Biochemist: The target is dermatopontin from Aplysia californica, or possibly one domain of it: MLRLAFLAVCIFGLAKAYYQNDWDRPHHFQCPKGQYVTSVHSIHDNGKEDRRWELKCGGEWVTENCVWSTHANSWDSQLYFLCPNNMVVTGMDSYHNNHKEDRLFKFRCCGIGGIGKFPRNCRMTDWVNYWDGPMNFQLSKGKVITGAYSVHDNHKEDRRWRFQVCEI

The starting minibinder is: GIEELIRQLKEVKNGEELQAFRRRAARVMAGPNPSLSRAFAKEARSAASYSPSQVEQHKVAQSVVLEDELEEQRRKSRRRGGRRQ

A model of the two together, with the target as the first chain:
């Protein structure tokens, strides 16, 4: 019985329940109604030369005025994206190309409601991951992501990320 | 060059000036970094109508982007004797 049984449940749940895409497969995610992204998690595999992603959501004030961006990057090039109209990031979409060993990204942005609520005191984070390393980026309460900057390294076949973070 | 763009960005006060800045930055980057050039050109037309908050968000982001690019170009120049092959 069984100390081993509860560890197995943890291992089983960890493999699929946390990441929103399989290696080399599309990633599609948007927050539940009214919420924005509050954390971004990712792992890299050197053999796959790809990342799996998990975005989590929370907060409030998000309206139903939402838009998906066009592609925020070209293959192997830097990504520089800001949401329009003082909107905040509420989702992400990407697909992988095995020849490029890279992904093209789109972001979902939604408006913020409430009197006096808008992104302010914005700053770009430092790099939130090392090459080939995990990303575990968590926002403080009351902060939102309004954009991203990412660079691709053809030798590493990976991306490093920075996020624009604002108070609301 | 990029150093001049970084100085010019500090002087941007509104959406119209930001639009002009993004067009200049796109031209300066067209040779050394065509991808970044396209990023600066993207939505430049709409920049003129940005609110003060949007202008500030773009200034913050663009300063970081330009500083990163400047550092990368300096690293490439320091390796010029060894030649990238």
């Amino acid at each position: 019985m069984l100390r081993l049984a509860f560890l197995a449940v943890c291992i089983f749940g960890l493999a699929k329940a946390y990441y929103q895409n399989d290696w080399d497969r599309p990633h599609h995610f948007q927050c539940p109604k009214g919420q924005y992204v509050t954390s971004v998690h990712s792992i890299h595999d050197n053999g796959k030369e790809d990342r799996r992603w998990e975005l989590k959501c929370g907060g409030e004030w998000v309206t139903e005025n939402c838009v998906w961006s066009t592609h925020a990057n070209s293959w192997d090039s830097q990504l520089y994206f800001l949401c329009p109209n003082n909107m905040v990031v509420t989702g992400m979409d990407s697909y992988h190309n095995n020849h490029k060993e890279d992904r093209l990204f789109k972001f979902r942005c939604c408006g913020i409601g409430g009197i006096g609520k808008f992104p302010r005191n914005c700053r770009m984070t430092d790099w939130v991951n090392y090459w080939d390393g995990p990303m575990n980026f968590q926002l403080s309460k009351g902060k939102v992501i309004t954009g991203a900057y990412s660079v691709h390294d053809n030798h590493k076949e990976d991306r490093r990320w920075r996020f624009q973070v604002c108070e609301i | 060059g990029i150093e001049e763009l970084i100085r010019q960005l500090k002087e941007v006060k509104n959406g119209e000036e930001l639009q002009a800045f993004r067009r200049r930055a796109a031209r300066v980057m067209a040779g050394p970094n065509p991808s970044l050039s396209r990023a600066f050109a993207k939505e430049a037309r709409s920049a003129a109508s940005y609110s003060p908050s949007q202008v500030e968000q773009h200034k913050v982001a663009q300063s970081v982007v330009l500083e990163d690019e400047l550092e990368e170009q300096r690293r490439k120049s320091r390796r010029r004797g060894g030649r990238r092959q």

Structural biologist: Every structure and binding outcome here is a computed prediction, untested by experiment.

Biochemist: What's the predicted binding verdict on A61G with Q62N?

Structural biologist: Unfavorable: much weaker binding. In the binder's fourth helix, Ala61 rests against the target's Tyr80 and Leu82, and Gln62 against Tyr80. The variant cannot be placed reliably. Both swaps shorten side chains, and glycine may loosen the helix, but their effects can't be separated.

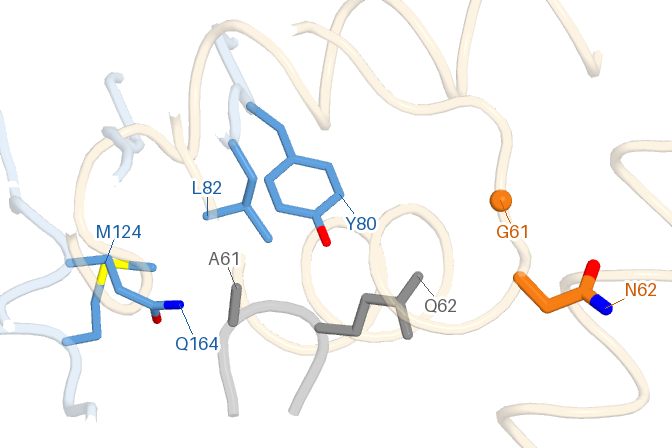
A61G and Q62N overlaid on the earlier pose near target Tyr80 and Leu82, with old side chains gray, new ones orange and target residues blue. Dashes in these pictures mark polar contacts in a single prediction; the text counts only contacts that most of the models share.

Biochemist: Is Q57S with D68I predicted to help or hurt?

Structural biologist: It hurts badly. On the same helix, Gln57 hydrogen-bonds to the target's Asn86, Thr146 and Gln164 and touches Cys122, while Asp68 lies against target Tyr149. No dependable pose emerges. Serine may be too short to replace glutamine, though isoleucine could share the blame.

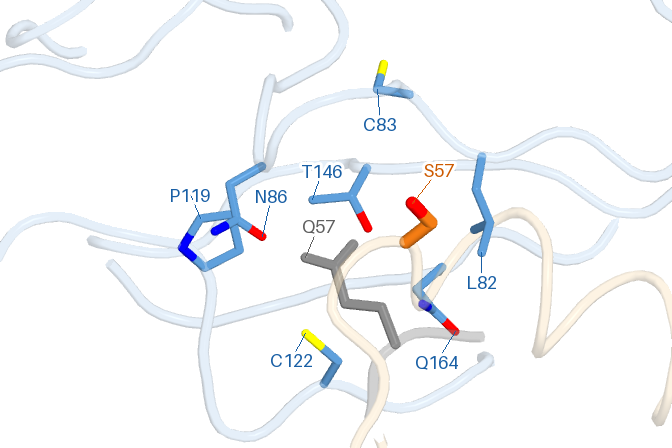
Q57S overlaid on the earlier pose, near target Asn86, Cys122, Thr146 and Gln164.

Biochemist: Hypothetically, would L36H with V60E make the binder worse or better?

Structural biologist: Far worse in the model, with no trustworthy pose. Leu36, in the third helix, only grazes the target's Gln78, while Val60 sits against target Arg123. Glutamate might seem a natural partner for arginine, but these swaps may sacrifice useful nonpolar surface.

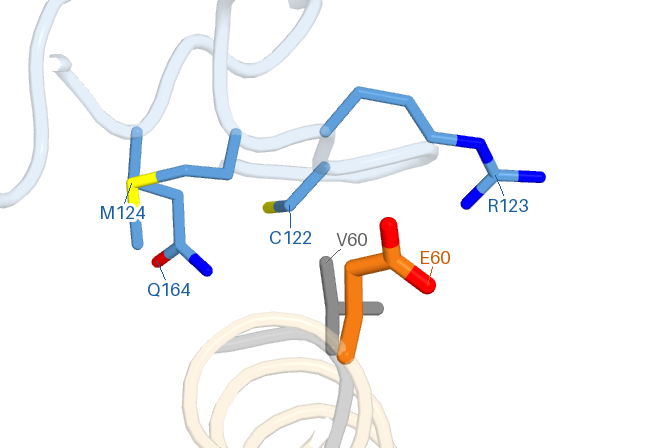
V60E near target Cys122, Arg123 and Met124.

Biochemist: What's the computed verdict on A61L?

Structural biologist: Favorable: stronger predicted binding, making it the running best. Alanine touched the target's Tyr80 and Leu82; leucine keeps Tyr80 and reaches Met124, probably filling hydrophobic space that a methyl group cannot. The binder's Gln57 gains contact with Leu82 but loses its hydrogen bond to Thr146.

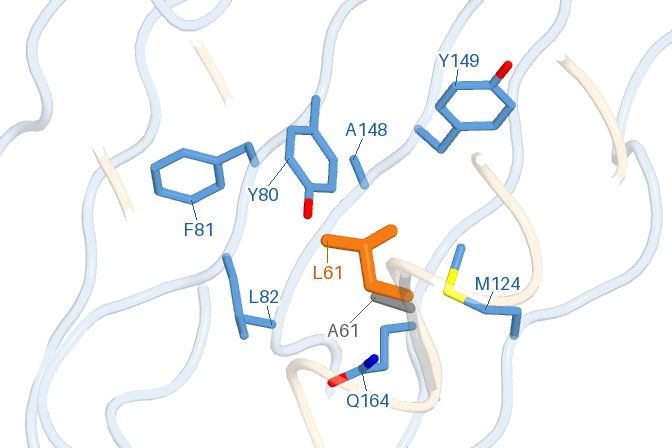
A61L among target Tyr80, Leu82 and Met124.

Biochemist: Do D68G and E69A together help or hurt?

Structural biologist: They help in the prediction, and both join Leu61 in the running best. Asp68 had packed against the target's Tyr149 and formed a salt bridge with Arg162; glycine merely brushes Tyr149. Position 69 loses its faint contact with target Gln78. Those losses don't explain a gain. Perhaps the binder settles differently, since its Leu61 now reaches Phe81 and its Glu43 hydrogen-bonds to Tyr80.

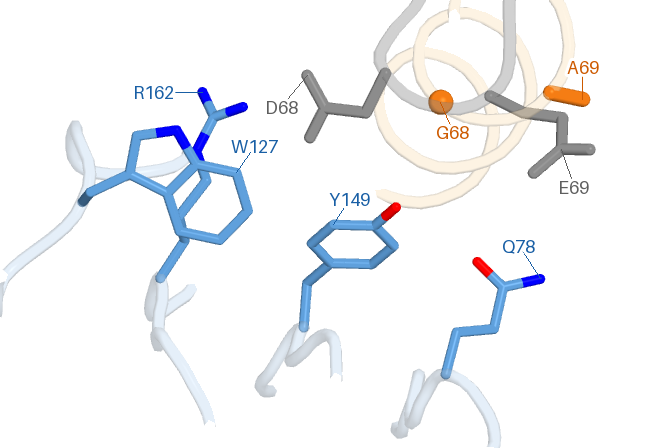
D68G and E69A with target Gln78, Tyr149 and Arg162.

Biochemist: Would Q62L make the binder worse or better?

Structural biologist: Neither, by the prediction, so Gln62 stays. In the current running best it has no lasting contact with the target, and leucine makes none either. Added hydrophobicity presumably offers little without a partner.

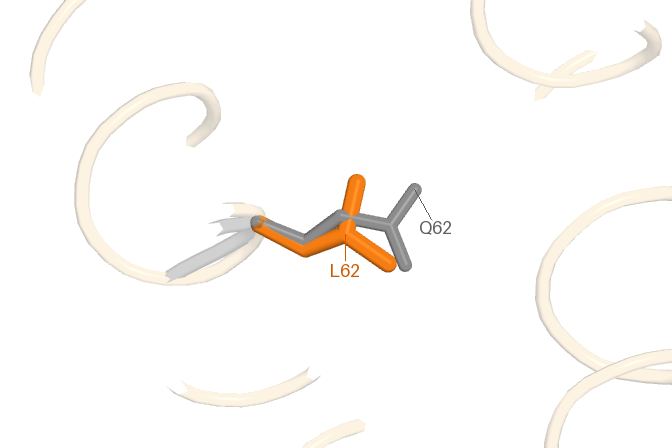
Q62L, with no target residue close enough to be drawn.

Biochemist: What's the verdict on Q57Y?

Structural biologist: Unfavorable: much weaker predicted binding, and no reliable placement. Gln57 fits against the target's Leu82 and Cys122, with a hydrogen bond to Asn86 and another from its backbone to Gln164. A bulky, rigid ring may not fit where that slender side chain does.

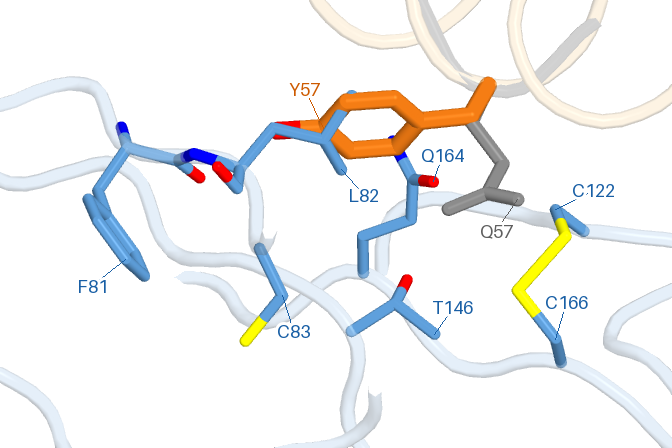
Q57Y overlaid on the earlier pose, near target Leu82, Cys122 and Gln164.

Biochemist: Does L61R help or hurt?

Structural biologist: It is predicted to hurt greatly. Leucine nestles against the target's Tyr80, Phe81 and Met124, whereas arginine contacts only Leu82. The binder's Leu36 and Glu43 also lose Tyr80, and its Val65 loses Tyr149. This hydrophobic patch probably accommodates a charge poorly.

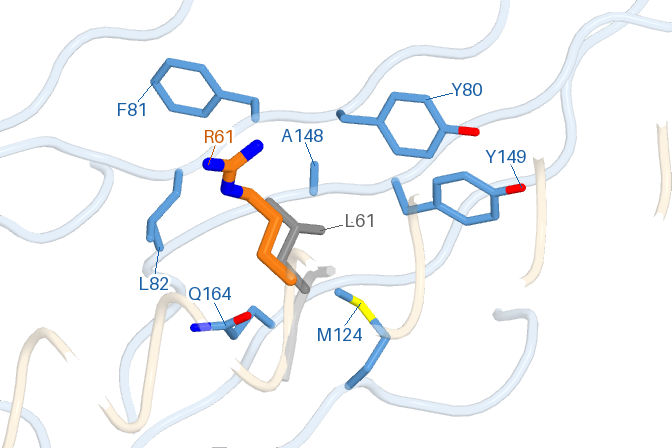
L61R among target Tyr80, Phe81, Leu82 and Met124.

Biochemist: Hypothetically, would Q57V be worse or better?

Structural biologist: Far worse, with no convincing pose predicted. Valine cannot supply the side-chain hydrogen bond to the target's Asn86, and it suits helices less well. Since small valine and large tyrosine both fare badly, glutamine's combination of reach and polarity seems to matter.

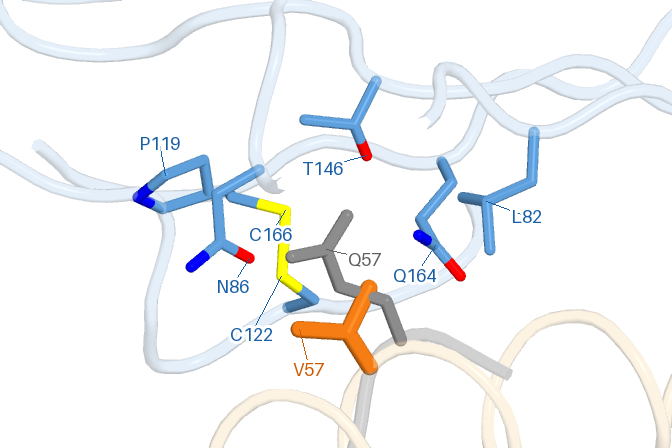
Q57V near target Leu82, Asn86, Cys122 and Gln164.

Biochemist: What's the verdict on L36F with E43R?

Structural biologist: Unfavorable: weaker modelled binding. Both sit in the third helix. Leu36 now leans on the target's Tyr80, and phenylalanine keeps that contact while adding Gln78. Arginine at 43 touches Tyr80 but lacks glutamate's hydrogen bond to it. That loss could matter, although neither swap is isolated.

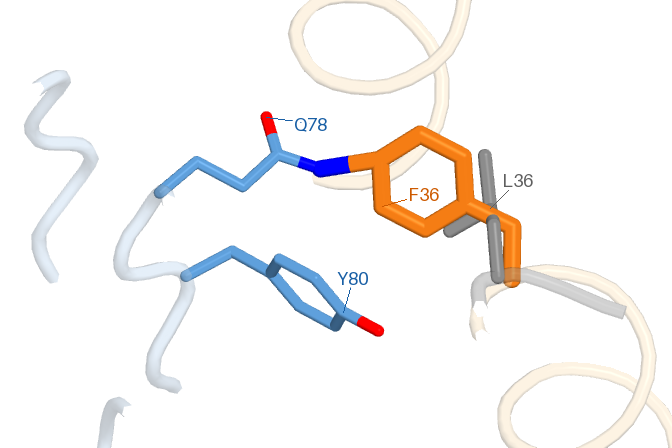
L36F beside target Gln78 and Tyr80.

Biochemist: Does R22M with Q54F help or hurt?

Structural biologist: It helps in the model, and both swaps enter the running best. In the second helix, Arg22 had no persistent contact, and methionine just skims the target's Tyr80. In the fourth, Gln54 grazed target Asn85 and Asn86, whereas phenylalanine lies against Leu82, Pro84 and Asn85. Aromatic rings pack well on leucine and proline, which may explain the gain, though the swaps come together. The binder's Asn33 and Ser35 also gain hydrogen bonds to Gln78, while its Glu43 and Ser53 lose theirs to the target.

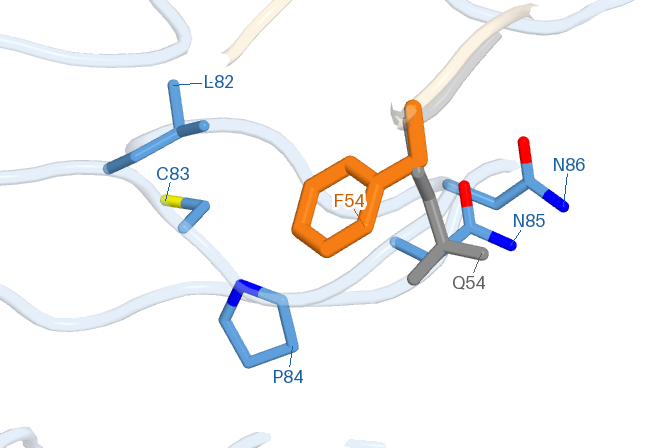
Q54F beside target Leu82, Pro84 and Asn85.

Biochemist: Would V60I with V65K be worse or better?

Structural biologist: Far worse, according to the prediction. Isoleucine keeps Val60's contacts with the target's Arg123 and Met124 and adds Cys122 and Gln164. Val65 spans target Tyr80 and Tyr149, but lysine retains only Tyr80, and the binder's hydrogen bonds to Gln78 disappear. Crowding at 60 or charge beside the rings could be responsible.

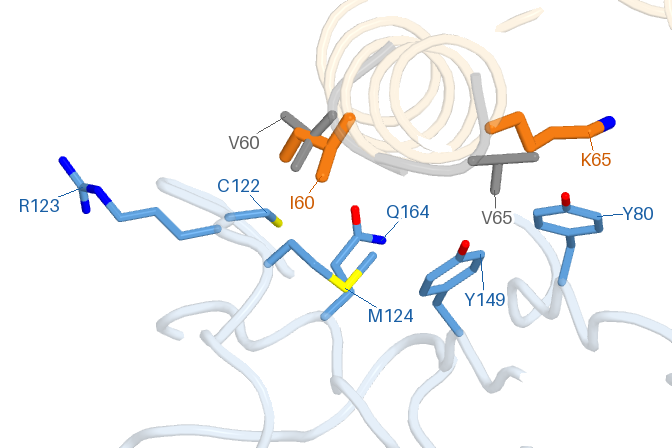
V60I and V65K near target Tyr80, Arg123, Met124 and Tyr149.

Biochemist: What's the verdict on L36D with F54L?

Structural biologist: Unfavorable: much weaker predicted binding, without a credible pose. Aspartate puts a charge where Leu36 met the target's Tyr80, and leucine offers less surface than Phe54 spread over Leu82, Pro84 and Asn85. Either could be costly.

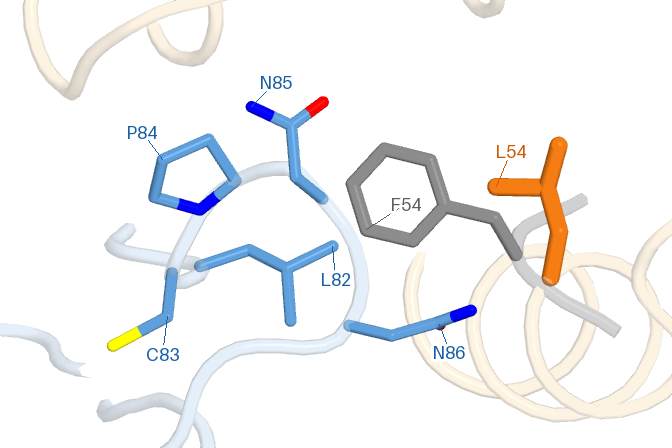
F54L near target Leu82, Pro84 and Asn85.

Biochemist: Does F40D with G68F help or hurt?

Structural biologist: It hurts severely in the prediction. Phe40, in the third helix, presses on the target's Tyr80, which aspartate hardly reaches. Phenylalanine at 68 turns glycine's glancing contact into packing against target Tyr149 and Val151, yet the binder's Leu61 loses Leu82. Removing the ring at 40 may be the problem, or the new ring may displace the helix.

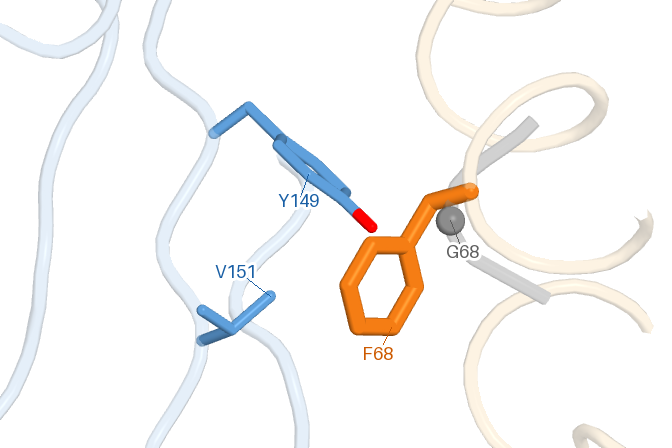
G68F beside target Tyr149 and Val151.

Biochemist: Hypothetically, would L36Q be worse or better?

Structural biologist: Worse, in the model. Glutamine still touches the target's Tyr80, but the binder's Phe40 loses that ring, and its Asn33 and Ser35 lose their hydrogen bonds to Gln78. Leucine's shape and nonpolar surface may help seat this whole stretch.

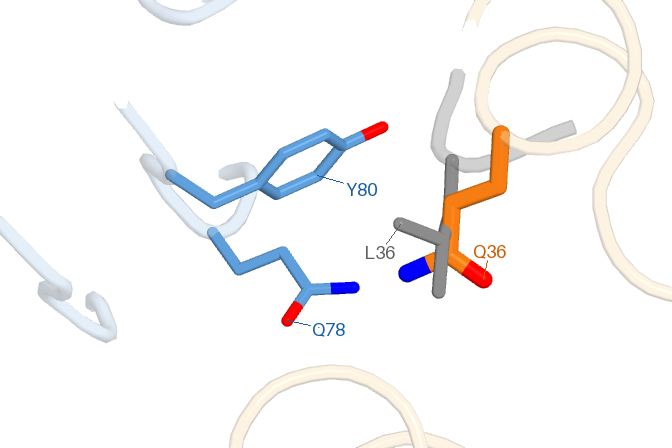
L36Q beside target Gln78 and Tyr80.

Biochemist: Which design comes out best overall?

Structural biologist: The one carrying R22M, Q54F, A61L, D68G and E69A, predicted to be far better than the start, with a confidently modelled interface: GIEELIRQLKEVKNGEELQAFMRRAARVMAGPNPSLSRAFAKEARSAASYSPSFVEQHKVLQSVVLEGALEEQRRKSRRRGGRRQ

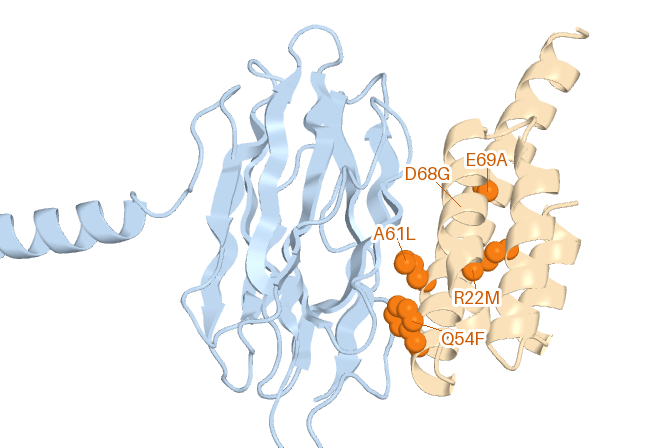
The final complex, with the target pale blue, the binder pale orange and side chains that differ from the start as orange spheres.

Biochemist: What does this target want from a binder?

Structural biologist: The predictions favor nonpolar cover for the target's strand residues Tyr80, Leu82 and Tyr149 and nearby Met124. Leucine at binder position 61 has the clearest support, beating both alanine and arginine. Leu36, Ala39 and Phe40 gather around Tyr80, Val65 bridges Tyr80 and Tyr149, Val60 and Val64 meet Met124, and Phe54 covers Leu82 and Pro84. Apart from 36 and 61, evidence for these comes from paired swaps or contacts alone.

They also favor specific polar groups. The binder's Gln57 ends up hydrogen-bonded to the target's Gln164 and should stay glutamine. Its Asn33 and Ser35 bond to Gln78, and its Gln62 to Tyr80, although that position tolerated leucine earlier. Glycine at 68 and alanine at 69 are favored as a pair.

The predictions argue against arginine at 61, tyrosine or valine at 57, and glutamine at 36. More tentatively, avoid charges at 36, 40, 60 and 65, and don't assume that extra contacts make a better design.